The target is a sensor histidine kinase from a Bacillota bacterium: MLQERLKIQDILFELIHNSMRAKATRINIEIADLGDTVRLTVEDNGEGIEPQKAARLEAALNSGRRDELEILAGADHTRTGLRMVGFMTDKAQLESTPGVGTKIVIYRNKTTDH

The starting binder is a nanobody, numbered sequentially along its chain: QVQLQESGGGLVQAGGSLRLSCAVSGSISGIIETGWYRQAPGKQREFVASILNNGGTLYRDSVKGRFTISRDNAKNTVYLQMNSLKPEDTAVYYCNAFSLPITLRGGTSHYWGQGTQVTVSS

This is the structural model for those sequences.
């Protein structure tokens, strides 16, 4: 439970930071408990992302959850932002339009806390 | 721009079954998750089950093994098969569609149906 809460905080930090770097003036956040899965949604009205870059970022978010890399996330001084979110995420979808904004939807399966 | 129409609710005895349907129409290409929530009188609306655009399914713990969500893409319809019903399953069941596209008004990513009553008598 504590470890899972800290992982949710790490993911939210990176997603919010991404929206702020895009100069968003509004960030909408939803955290939804879907049983064994948490859905995190961050939507902003920032600069948006060019389609080719958006596709690469979505692919990075879906590169495969790596629990072993989640342990290292907080110790890494190099910010890799959305790539680190991908390692903590079971499924992600991204929508972005230049001049409109960005929406990122993350699904993370809960881990049993012992 | 998305319309949801539920059907299949009703009165059933404990241990019985019902199948809920949710027909989805309108601008549906942006929907990434369709599912069911429920609300009993005096309670908060709670998640029941959903199906993702890749076919993955999610369930509230208390309904796992008893409820099955499925989708017929040809009909744009999502079904909730509810077996082994209990009095505590009594609620209004709402279909919900979750949208990926950015909402320019800063609004919700959710579309809701009108709800269908499910009553489980003991």
């Amino acid at each position: 439970m504590l470890q899972e809460r800290l992982k949710i905080q790490d993911i939210l930090f990176e997603l919010i930071h991404n929206s702020m770097r895009a100069k968003a003036t509004r960030i909408n956040i939803e955290i939804a408990d879907l049983g064994d899965t948490v859905r995190l949604t961050v939507e902003d009205n920032g600069e948006g992302i060019e389609p080719q870059k958006a596709a690469r970022l979505e692919a990075a978010l879906n590169s495969g959850r790596r629990d072993e890399l989640e342990i290292l996330a907080g110790a890494d001084h190099t910010r890799t932002g959305l790539r680190m979110v991908g390692f903590m995420t079971d499924k992600a979808q991204l929508e972005s339009t230049p001049g409109v904004g960005t929406k990122i939807v993350i699904y993370r399966n809960k881990t049993t806390d012992h | 721009q998305v319309q949801l129409q539920e059907s299949g609710g009703g009165l059933v005895q404990a241990g019985g079954s019902l199948r809920l349907s949710c027909a989805v129409s309108g601008s549906i290409s942006g929907i990434i998750e369709t599912g069911w929530y429920r609300q009993a009188p005096g309670k908060q609306r709670e998640f029941v089950a959903s199906i993702l655009n890749n076919g993955g399914t999610l369930y509230r713990d208390s309904v796992k093994g008893r409820f099955t969500i499925s989708r017929d893409n040809a009909k744009n319809t999502v079904y909730l098969q509810m077996n082994s019903l209990k009095p505590e399953d009594t609620a209004v069941y709402y279909c919900n569609a979750f949208s990926l596209p950015i909402t320019l008004r800063g609004g919700t990513s959710h579309y809701w149906g009108q709800g269908t009553q499910v009553t489980v008598s003991s």

All structures and binding outcomes here are computed predictions, with no measured affinity behind them.

Round 1 makes I102A in the binder's CDR3, and the variant is far inferior by the score to the starting design, which serves as the reference until something improves on it. I102 lies against the target's E43, E95, V100, G101 and T102, whereas the alanine variant cannot be placed reliably. A methyl group is probably too small to fill this site.

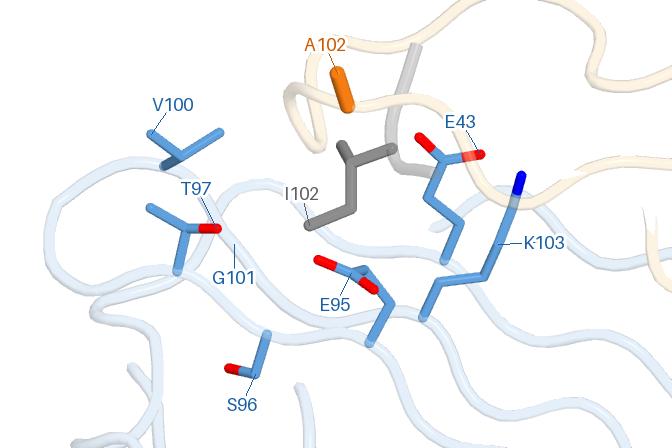
I102A laid onto the earlier pose near target E43, E95 and V100, with the old side chain gray, the new one orange and target residues blue. Only one of the repeated predictions is pictured each time, with dashes for its possible hydrogen bonds; the discussion ignores those that don't recur across predictions.

Round 2 pairs F98M with S99G in CDR3 and is predicted to bind much more weakly. In the reference, F98 covers the target's strand residues R39, T41 and V105, and the S99 backbone hydrogen-bonds to target K103. The variant has no dependable pose. Losing the flat ring or loosening the backbone with glycine could each be responsible.

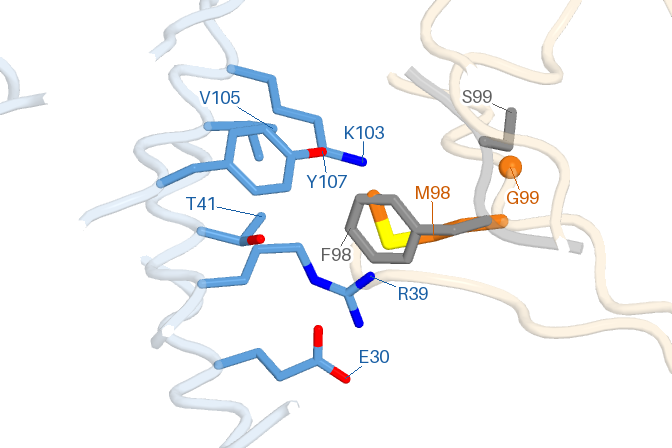
F98M and S99G with target R39, T41, K103 and V105.

In round 3, L58A in CDR2 and L100Q in CDR3 together underperform badly in silico. Binder L58 rests on target L34, T37 and Y107, while binder L100 lies along target Q93, L94 and E95. No convincing complex forms, plausibly because one nonpolar contact shrinks as the other turns polar.

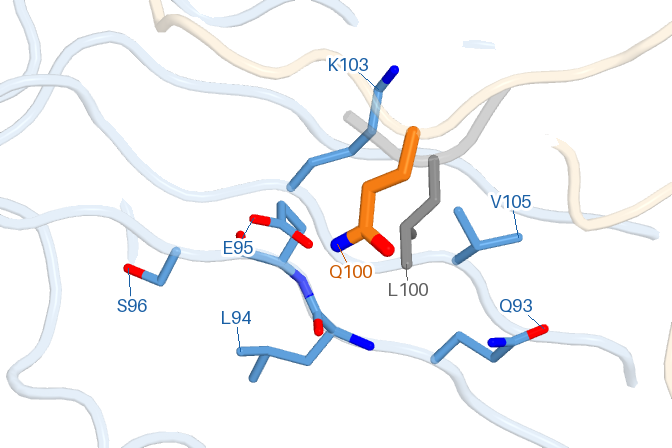
L100Q laid onto the earlier pose, beside target Q93, L94 and E95.

Round 4 combines I32L in CDR1 with S109N in CDR3, and the result is far inferior by the score. I32 touches target Q93 and V105, and S109 hydrogen-bonds to target K103. Both mutations look mild, yet the pose becomes uncertain, and the contacts do not reveal which is at fault.

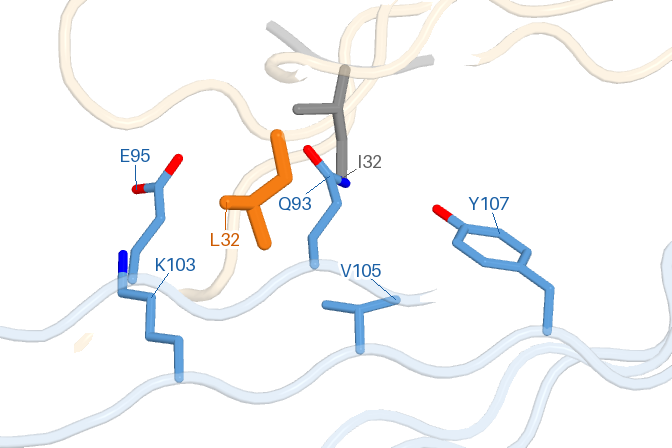
I32L near target Q93, K103 and V105.

Round 5 tries I102L, which is predicted to bind more tightly and becomes the reference. Leucine keeps most of the isoleucine contacts but trades target E95 for K103. Nearby, binder L104 gains packing against target E43 and D44 and a backbone hydrogen bond to E43. Moving the side-chain branch one carbon outward seems to let the loop settle more closely.

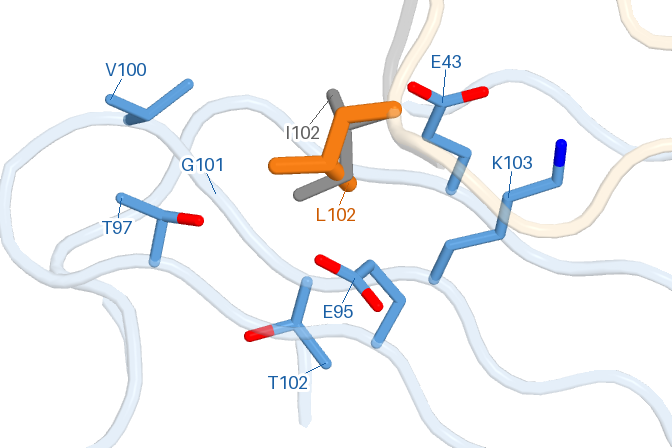
I102L among target E43, V100, G101, T102 and K103.

Round 6 restores isoleucine with L102I and adds L104P, a pair that underperforms in silico. Residue 102 loses target E43, G101 and T102. Proline gives up the contacts of L104 with target E43, D44 and N45, its backbone bonds to target R26 instead, and the binder shifts. Undoing the previous gain probably contributes, as may proline's rigidity and lack of an amide hydrogen.

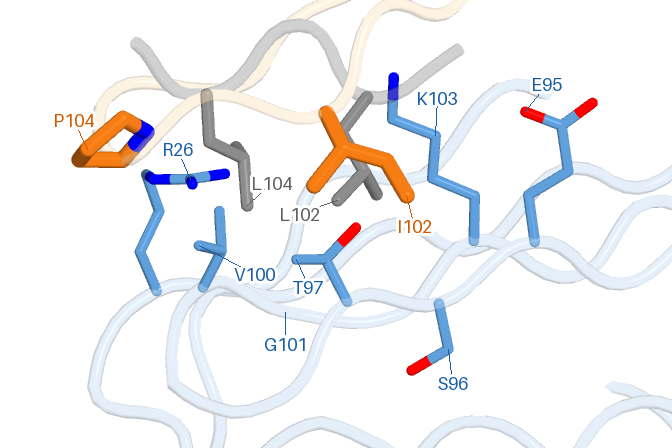
L102I and L104P with target R26, E95, V100 and K103.

With F98L and R105S in CDR3, round 7 is predicted to bind far more weakly. Leucine retains target R39 but misses T41 and V105. Serine loses the arginine's contact with target V100 and only grazes R26 and N28, and the binder moves on the surface. Leucine may be unable to span what the aromatic ring covers, although the second mutation clouds that reading.

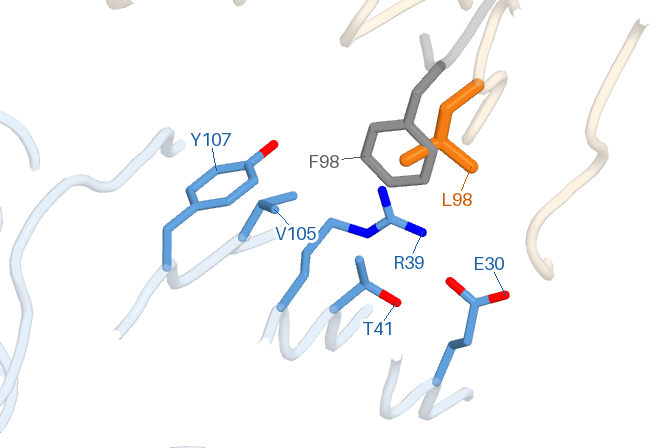
F98L beside target R39, T41 and V105.

Round 8 alters CDR1 with I32S and E33V and is greatly inferior by the score. Binder E33 forms a salt bridge with target R39 and a hydrogen bond to Y107, neither of which a valine side chain can make. Serine also offers less nonpolar surface to target Q93 and V105. No reliable pose emerges.

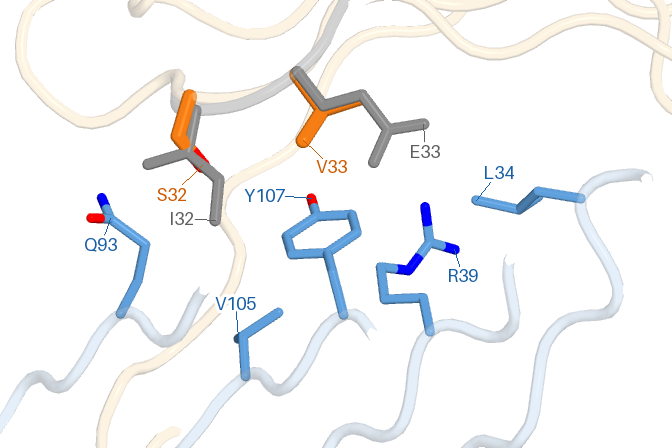
E33V and I32S laid onto the earlier pose, near target R39, Q93, V105 and Y107.

Round 9 introduces N54D and G56D in CDR2, and the pair outperforms the reference in silico and replaces it. Previously N54 merely lay against target K91, and G56 had no lasting contact. Now both aspartates form salt bridges with that lysine. In CDR3, L102 gains target E95 and L104 gains target V100, though L104 loses its backbone bond to E43. Charge complementarity is the likely benefit, but neither aspartate is tested alone.

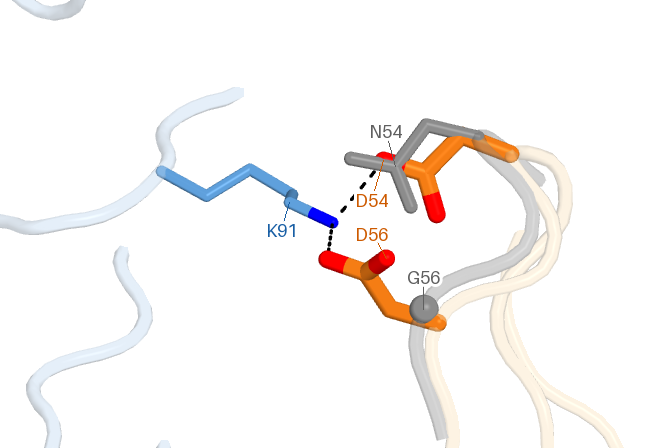
N54D and G56D with target K91.

L102Y, in round 10, is predicted to bind much more weakly. Tyrosine adds hydrogen bonds involving target D44, V100 and E95, but gives up leucine's packing on E95, T102 and K103. The ring appears to fit this site poorly, and new polar contacts need not make up for lost fit.

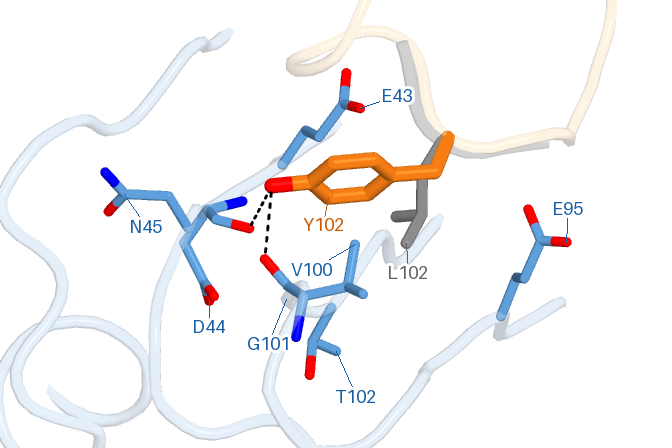
L102Y near target E43, D44, E95 and V100.

Round 11 makes R105T and T108S in CDR3 and is about level by the score, so the reference stands. Binder residue 105 loses its contact with target V100, residue 108 has no steady contact in either form, and L104 regains its backbone bond to target E43. Neither original side chain seems essential.

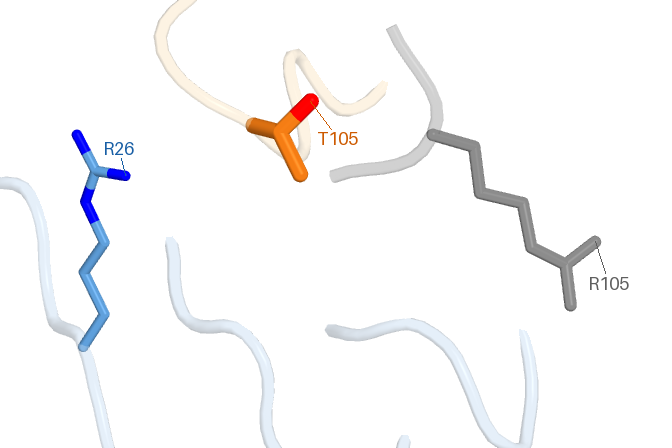
R105T near target R26, with the old binder laid onto the new pose.

In round 12, F98I with L104K underperforms in silico. Isoleucine, like leucine before it, keeps only target R39 of the ring's partners. Lysine leaves the patch of target E43, N45 and V100 without forming a steady salt bridge. Binder T103 also loses a hydrogen bond to E43, and L58 loses target L34. Reduced packing is a reasonable explanation.

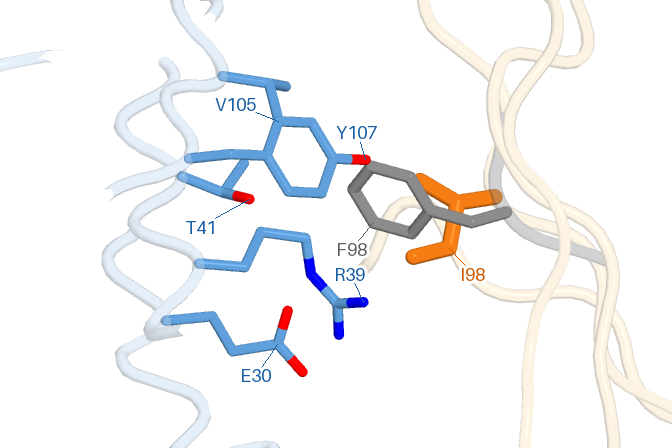
F98I beside target R39, T41 and V105.

Round 13 brings N53Y in CDR2 and P101K in CDR3, and this variant is superior by the score and becomes the reference. Tyrosine lies against target Q93, which the asparagine by now only brushes. Binder K101 keeps proline's backbone hydrogen bond to target K103. Binder L100 loses its own bond to K103 but gains packing on target L94 and V105. The broader ring or a relaxed loop could account for the gain.

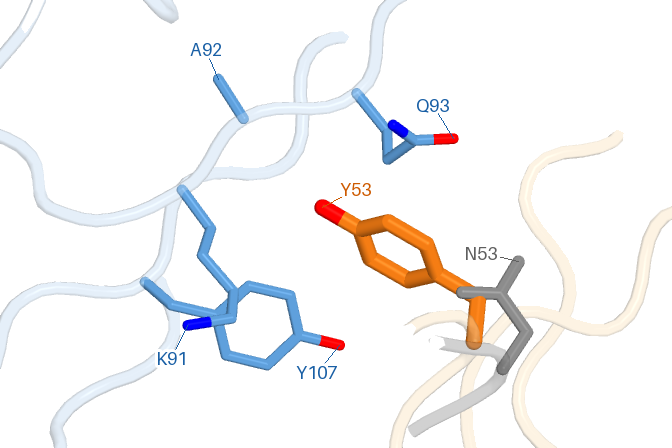
N53Y with target K91, A92, Q93 and Y107.

Round 14 couples L52W in CDR2 with L102Y and is predicted to bind far more weakly. Tryptophan keeps target K91 but exchanges Y107 for Q93. Tyrosine hydrogen-bonds to target T97 while losing G101 and T102, and binder F98 loses target T41. Since L102Y alone is costly in round 10, little can be concluded about tryptophan.

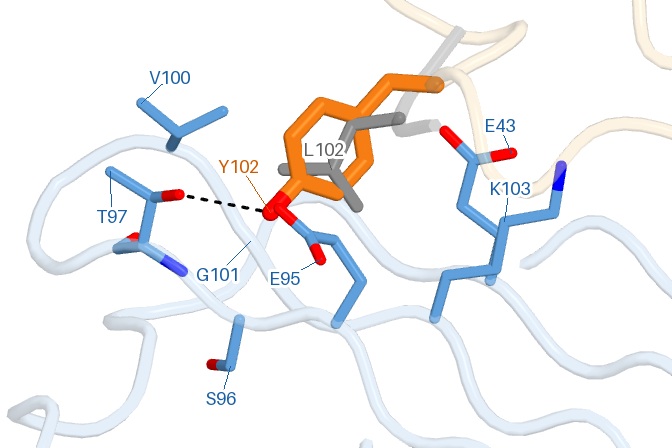
L102Y near target E43, E95, T97 and V100.

Round 15 tests L104R, and predicted binding is essentially unchanged, leaving the reference in place. Leucine touches target E43, D44 and N45, whereas arginine finds no steady partner despite the nearby acids. This packing therefore seems dispensable, which points toward F98I as the likelier cause of the loss in round 12.

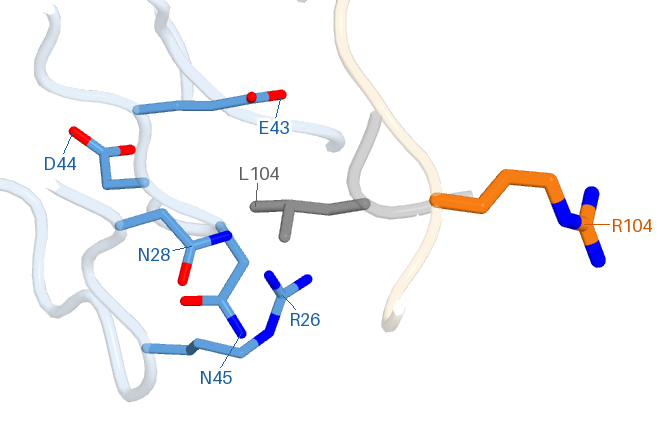
L104R near target E43, D44 and N45.

F98R, in round 16, underperforms heavily in silico. The ring's contacts with target R39, T41 and V105 give way to an uncertain pose. Arginine would bring positive charge close to R39 and remove a hydrophobic cover, and this single mutation supports the importance of phenylalanine here.

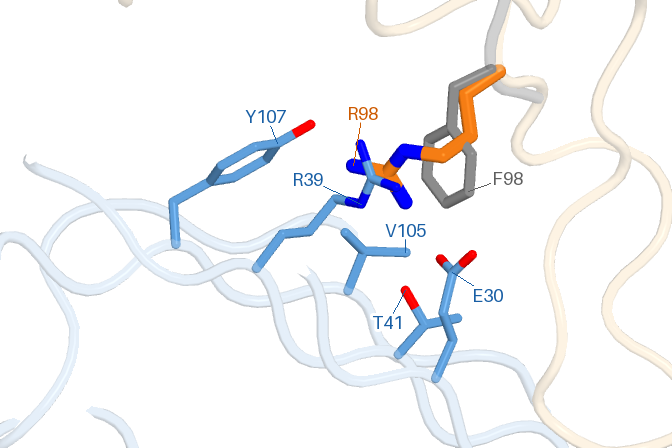
F98R laid onto the earlier pose, beside target R39, T41 and V105.

Round 17 makes E33V alone, and it is far inferior by the score. Without the salt bridge to target R39 and the hydrogen bond to Y107, the binder has no trustworthy placement. This mutation could thus explain round 8 without any contribution from I32S.

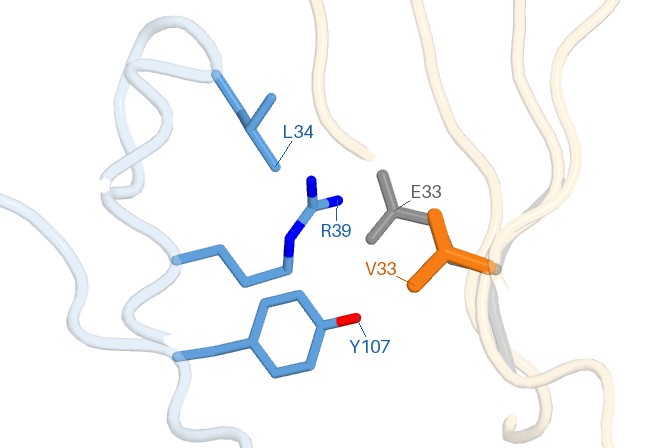
E33V laid onto the earlier pose, near target L34, R39 and Y107.

The best design is the reference from round 13, carrying N53Y, N54D, G56D, P101K and I102L. It has a confidently modelled interface and is predicted to bind much more tightly than the start: QVQLQESGGGLVQAGGSLRLSCAVSGSISGIIETGWYRQAPGKQREFVASILYDGDTLYRDSVKGRFTISRDNAKNTVYLQMNSLKPEDTAVYYCNAFSLKLTLRGGTSHYWGQGTQVTVSS

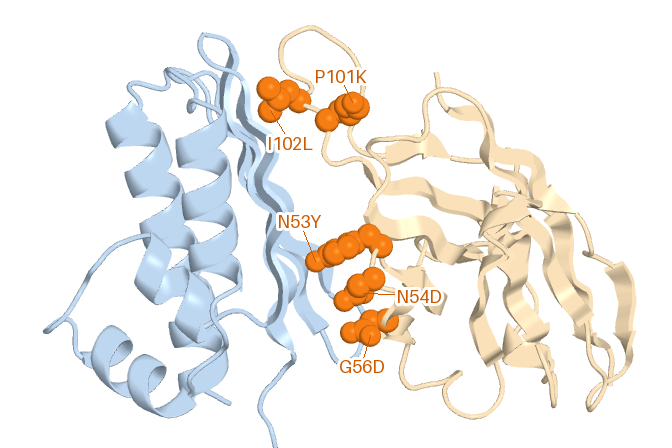
The final complex, with the target pale blue, the binder pale orange and side chains that differ from the start as orange spheres.

On this target, the predictions favor a binder that covers the exposed strands with well-fitted nonpolar side chains and meets R39 and K91 with acids. The clearest preferences are glutamate at binder position 33 for target R39 and Y107, phenylalanine at 98 over target R39, T41 and V105, and leucine at 102 between target E43 and the stretch from V100 to K103. Aspartates at binder 54 and 56 are favored as a pair, as are Y53 and K101. Binder I32, L58, S99, L100 and S109 are prudent to keep, though each is changed only alongside another residue.

Binder positions 104, 105 and 108 appear more tolerant, although proline at 104 is suspect and a positive charge there brings no predicted gain. The predictions argue against removing the acid at 33, replacing the ring at 98 with an aliphatic or basic side chain, and putting anything as small as alanine or as bulky as tyrosine at 102.